Researcher: The target is an acyl carrier protein from the PVC group.

Target sequence: MATSEEVFEKVQETLVDALGVDDDEVTREATLIGDLGAESIDFLDIIFRLEKNFDIKIPRGELFPENLAAADSGFVEDGVVTDKGIAELRARMPHADVDSFADDPKVENIQELFTVDMICKFLESKVNG

Starting nanobody, numbered sequentially along its chain: QVQLVESGGGLVQAGGSLRLSCAASGNIGVPESAGWYRQTPGSQRELVATIKVIGLLWAGNTNYVDSVKGRFTISGDNAKNTVYLQMSSLKPEDTAVYYCNLDTADYRTREKYNYWGQGTQVTVSS

Structure prediction before any mutation:
């Protein structure tokens, strides 16, 4: 059983290596894109490194969703994620703080869901469950 | 190499709908953004719609030219390596050859690549 702190420390090391950031920049609240400067290719590299460091498999789409739903499903209207879209985000990202996102659900704020804490919670579930 | 193939064009009456598809084949790397452009004879290719990835997610981070807002919707399906343009309430001025464009990065080298499809004709009759 891995503790929350043991998971965080390994995630922190992984992100330092993947993104070239300082370890003190990697806080649980830090966003991968806005705070740590991750690009799309870094998201794939992070998955690969996490698999190696935790000796697990992370099937595509499980940590970082790649599709939200069909475009004509009414999930986004005029740059805002609808209530239907928020429900889908909760289902797809059970470890992300979707409640805080829902207070101002602009599509550009989706990047705020990808936090270090979300990664930690996913991994705690994966390795301890 | 990567090839982009558009489909779904054709002849439609004003007020009708079409769905364009742009399927990517080959090793496309990591998609970063996609777009649809259109061109009529004697004019420059004009932007119609773009969509940008947020992380790995095709989530409606979109931009549209004013003349198509509310009528056209761009989307992507990463599992199928396909980008779509849903066109509704079509007007004769939408008549054009439609091209898809895909921006990618190579995972290993981080080199950026831009690809164009061959185009598909959309004709909207009065």

Modeller: Every structure and binding effect described here is computed rather than measured.

Researcher: The first design changes the binder's CDR2: G to H at position 55 and L to I at position 56. What happens?

Modeller: The pair is predicted to be very harmful. Binder G55 makes a backbone hydrogen bond to target S40, and L56 rests against target S40, F43, L44 and F64. After the edits the pose shifts: H55 meets F43, while I56 touches F64 and P65. Neither edit can be blamed alone.

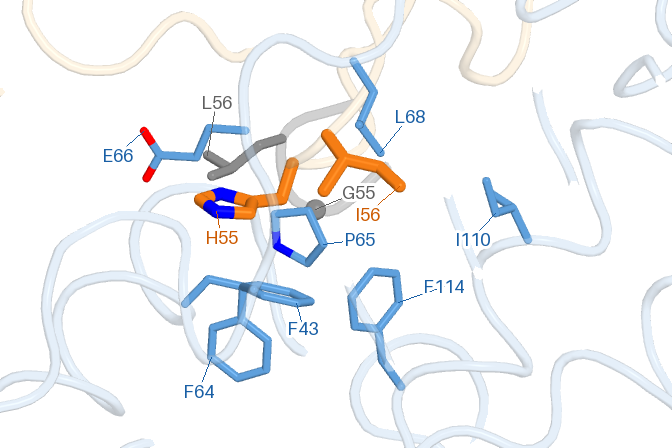
G to H at position 55 and L to I at position 56 near target F43, F64 and P65, with the old binder laid onto the new pose (old side chains gray, new orange, target blue). Here and below, any dashes link polar atoms that lie close in one sampled model; the text goes by what most predictions agree on, which may be fewer bonds.

Researcher: What about V to M at position 30, in CDR1, with I to V at position 54, in CDR2?

Modeller: They are predicted to be harmless, with no real gain, so the starting design remains the current lead. M30 keeps valine's contacts with target S40, I41 and L44. The smaller V54 still reaches target I110 and Q111, trading V107 for F114. Both positions stay hydrophobic, which may explain the tolerance.

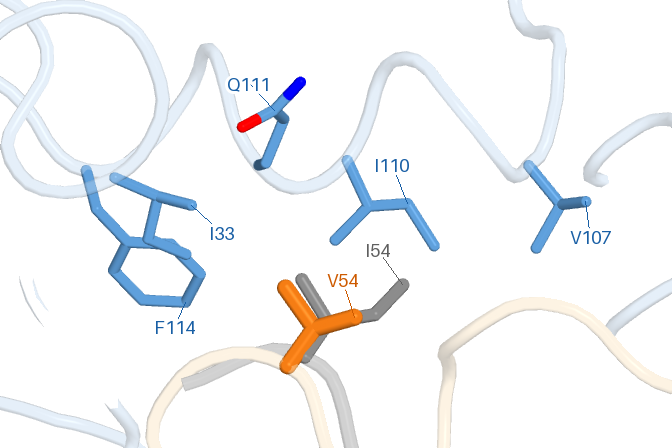
I to V at position 54, beside target V107, I110, Q111 and F114.

Researcher: And R to K at position 110, in CDR3?

Modeller: That edit is predicted to be harmful. Arginine forms salt bridges with target E39 and D42, whereas lysine keeps D42 but loses E39. The charge is the same, so arginine's broader tip probably spans these acidic residues better.

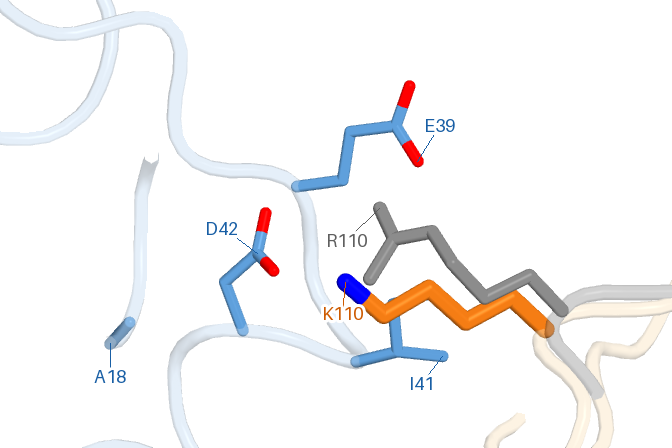
R to K at position 110, near target E39, I41 and D42.

Researcher: How about P to V at position 31, in CDR1, and G to I at position 55?

Modeller: Together they are predicted to be strongly harmful. Binder position 31 has little target contact either way. I55 adds contacts with target I33, F43 and F114, but binder L56 loses S40 and F43. The new side chain may gain its place at its neighbour's expense.

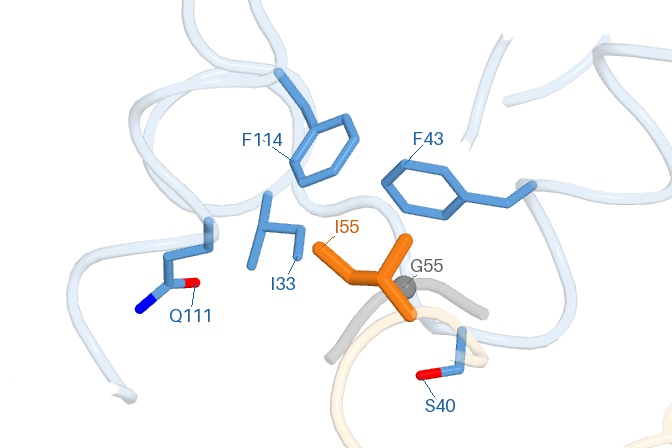
G to I at position 55, among target I33, S40, F43 and F114.

Researcher: Suppose we combine L to I at position 56 with R to F at position 110?

Modeller: This is predicted to be very harmful. I56 loses target F43 and picks up E66. F110 still touches target I41 but, being uncharged, cannot form arginine's salt bridges. Either loss could matter.

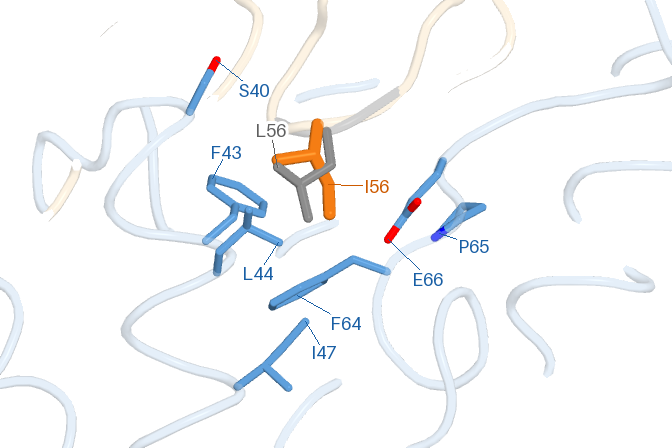
L to I at position 56, beside target F43, L44, F64 and E66.

Researcher: What of G to F at position 55 with L to I at position 57?

Modeller: The combination is predicted to be harmful. F55 lies against target S40, F43, L44 and F64, the patch used by binder L56, which loses S40 and F43. Binder L57 runs along the target loop from P65 to L68, whereas I57 touches only L68.

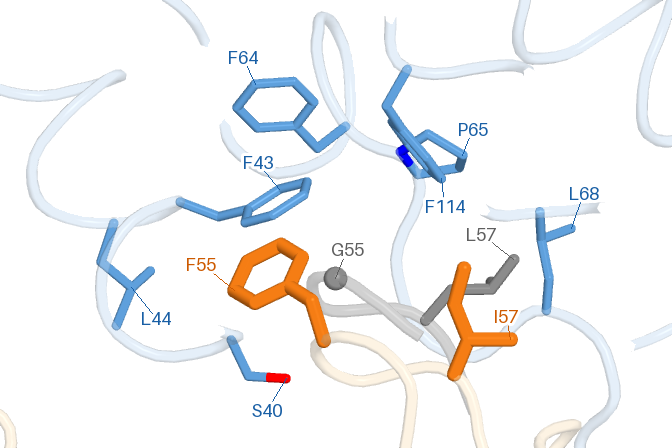
G to F at position 55 and L to I at position 57, near target F43, F64 and L68.

Researcher: And G to Y at position 55 with L to K at position 57?

Modeller: These are predicted to be severely harmful. No reliable pose emerges, so contacts cannot explain the result. Added bulk at 55 and a charge at 57 are both plausible causes.

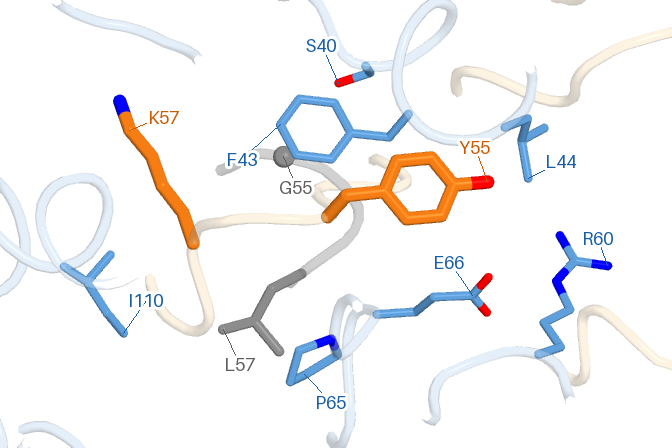
G to Y at position 55 and L to K at position 57, with target S40, F43, P65 and E66.

Researcher: What does P to I at position 31 do?

Modeller: It is predicted to be helpful, and this design becomes the current lead. Proline only grazes target S40, and isoleucine makes no lasting contact, so direct contacts don't explain the gain. Removing proline's ring may let CDR1 settle differently.

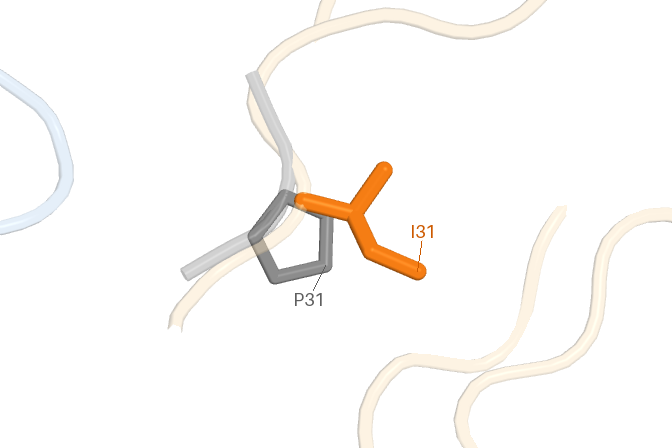
P to I at position 31, with no target residue close enough to draw.

Researcher: With I31 in place, how about G to P at position 55 and D to L at position 106, in CDR3?

Modeller: The pair is predicted to be very harmful, and the pose becomes uncertain. Binder D106 only brushes target I41 beforehand. Proline restricts the backbone and lacks an amide hydrogen, which might disrupt the bond from position 55 to target S40, but that is conjecture.

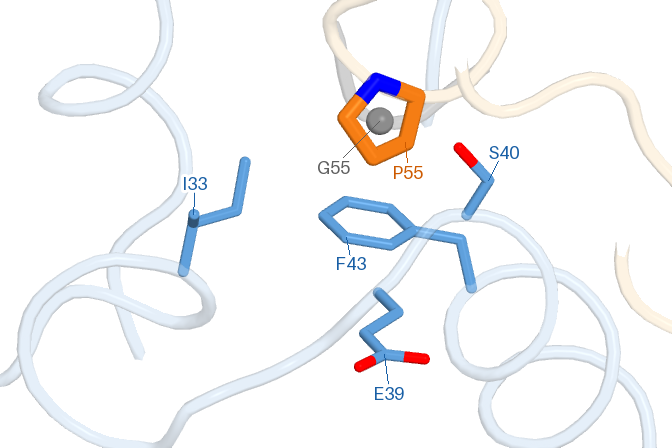
G to P at position 55, near target I33, S40 and F43.

Researcher: What about E to Y at position 32, in CDR1, and W to L at position 58, in CDR2?

Modeller: These are predicted to be helpful, and both join the current lead. Binder E32 sits near the similarly charged target E39; tyrosine removes that charge and leans on target I41. L58 keeps tryptophan's backbone hydrogen bond with target E66. Elsewhere, binder G29 and Y107 reach target R60, while G55 loses its bond to S40. Relieved repulsion is a plausible reason, though neither edit is isolated.

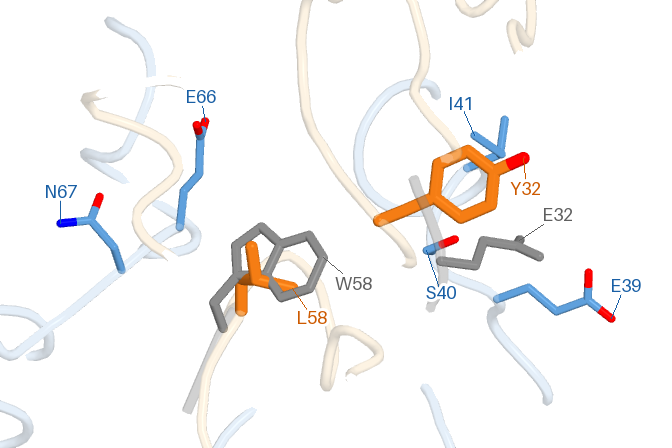
E to Y at position 32 and W to L at position 58, near target E39, I41 and E66.

Researcher: Then V to Y at position 53 and L to M at position 57, both in CDR2?

Modeller: They are predicted to be strongly harmful. Either residue at 53 hardly contacts target S40. L57 bonds to the backbone of target P65 and touches E66, N67, L68 and I110; M57 has just a backbone bond with N67. Lost packing may contribute, as may tyrosine's bulk.

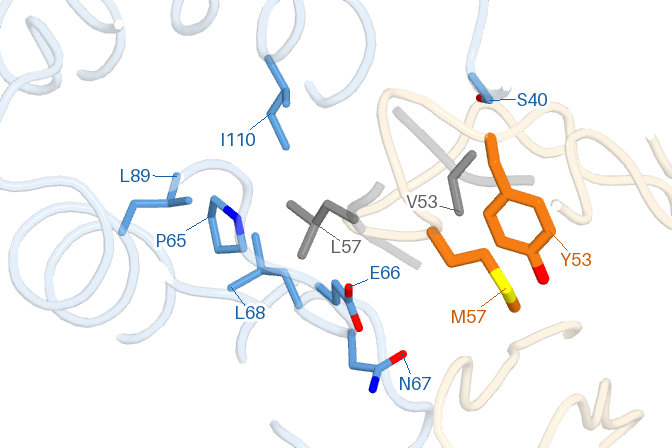
V to Y at position 53 and L to M at position 57, with target S40, P65, N67 and L68.

Researcher: And D to F at position 106?

Modeller: It is predicted to be harmless but no improvement, so D106 stays. Aspartate only skims target L44, and phenylalanine finds no stable partner, which suggests a peripheral position.

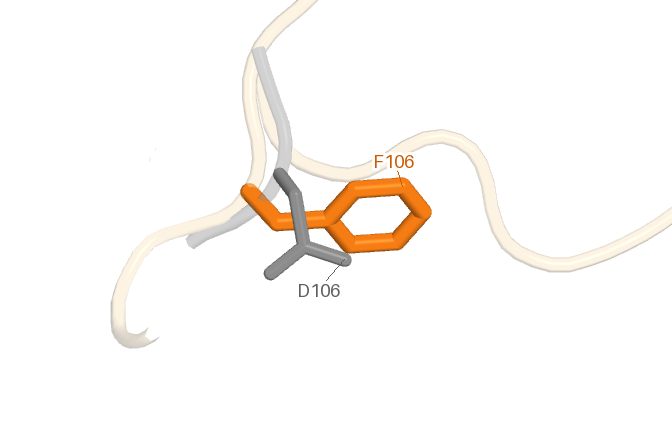
D to F at position 106, with no target residue close enough to draw.

Researcher: How does L to T at position 57 fare?

Modeller: This is predicted to be harmless too, and the current lead keeps leucine. Threonine loses target I110 but hydrogen-bonds to the backbone of P65 and L68, and touches E66, L68 and A69. Its hydroxyl may compensate for the smaller hydrophobic surface.

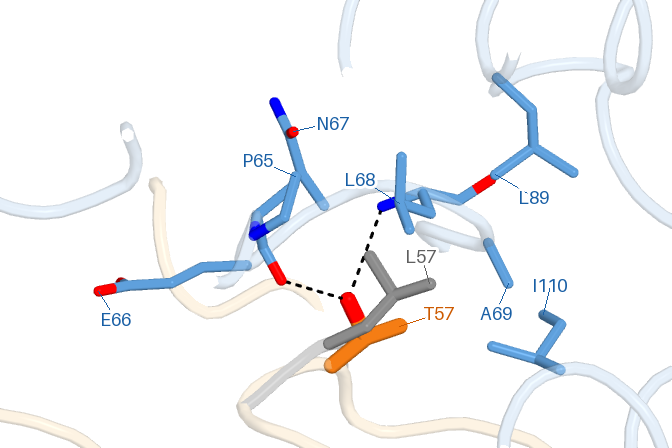
L to T at position 57, beside target P65, E66, L68 and A69.

Researcher: What about G to M at position 55?

Modeller: Even alone, that edit is predicted to be very harmful, leaving no dependable pose. G55 lies close to target I33, S40, F43 and F114. The site may lack room for a large side chain, or the loop may need glycine's backbone freedom.

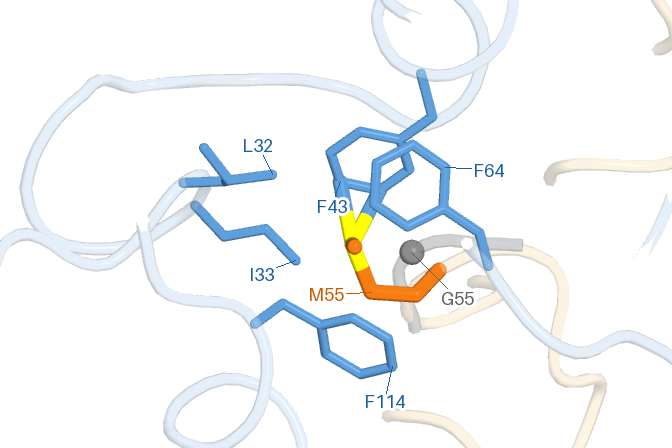
G to M at position 55, among target I33, F43, F64 and F114.

Researcher: And V to K at position 30 together with G to M at position 55?

Modeller: That is also predicted to be very harmful, again without a trustworthy pose. Binder V30 has only glancing contact with target L44, R60 and E66 beforehand. Since M55 alone does similar damage, we learn little about lysine.

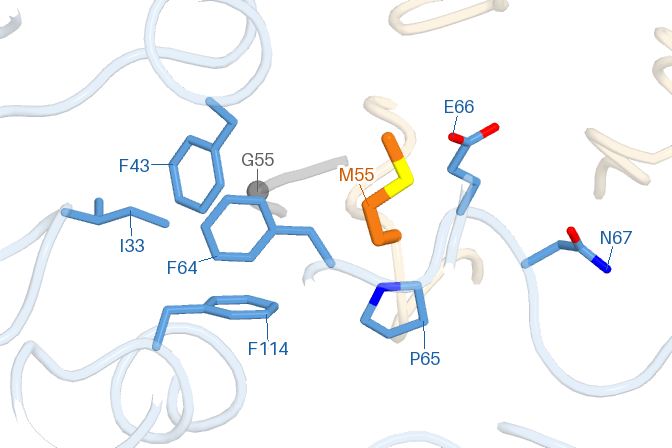
G to M at position 55, laid onto the earlier design's pose near target I33, F43 and F64.

Researcher: What comes of V to A at position 53 and T to S at position 104, in CDR3?

Modeller: The pair is predicted to be helpful and enters the current lead. Position 53 still only grazes target S40, and 104 has no consistent contact. However, binder G55 regains its bond to S40, V30 meets target E66, and framework R19 forms a salt bridge with target D72. Smaller side chains may help indirectly by letting the loops settle.

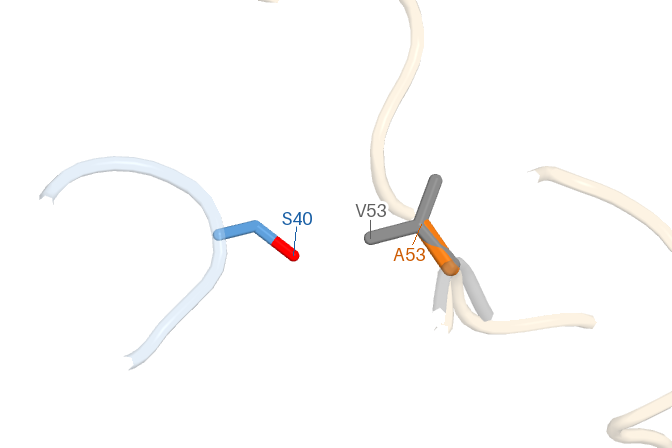
V to A at position 53, near target S40.

Researcher: And I to Q at position 54 with L to T at position 58?

Modeller: These are predicted to be harmful, so neither is kept. Q54 hydrogen-bonds to the backbone of target V107 and Q111 but gives up isoleucine's packing against V107 and I110. T58 loses the backbone bond with target E66. The new polar contacts apparently don't repay the losses.

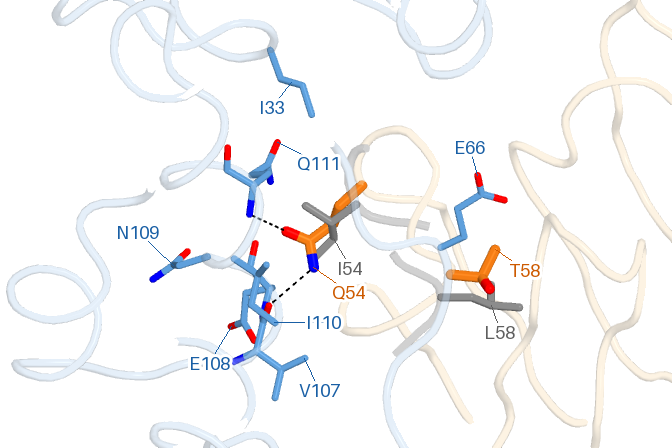
I to Q at position 54 and L to T at position 58, near target E66, V107, I110 and Q111.

Researcher: Which design is best overall?

Modeller: The one carrying I31, Y32, A53, L58 and S104. It is predicted to be much better than the start, with a confidently modelled interface.

Final sequence: QVQLVESGGGLVQAGGSLRLSCAASGNIGVIYSAGWYRQTPGSQRELVATIKAIGLLLAGNTNYVDSVKGRFTISGDNAKNTVYLQMSSLKPEDTAVYYCNLDSADYRTREKYNYWGQGTQVTVSS

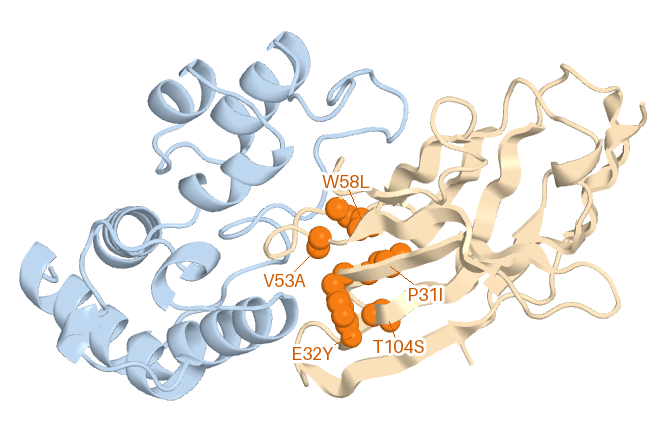
The final complex, with the target pale blue, the binder pale orange and side chains that differ from the start as orange spheres.

Researcher: What does this target want from a binder?

Modeller: The predictions favor a largely hydrophobic CDR2: isoleucine or valine at 54 against target I110 and Q111, glycine at 55 beside S40, and leucine at 56 on F43, L44 and F64. Leucine or threonine at 57 follows the target's P65 to L68 loop, and the backbone at 58 pairs with E66.

Around that core, binder Y32 covers target I41, and Y107 lies against L44, I47, P59 and R60. Positive side chains suit the acidic surface: binder R110, R108 and R19 end up paired with target D45, E51 and D72, respectively.

The predictions argue against replacing G55 or R110, most directly with methionine and lysine, respectively. More tentatively, because those edits come in pairs, avoid isoleucine at 56, bulk at 53 and a negative charge facing target E39.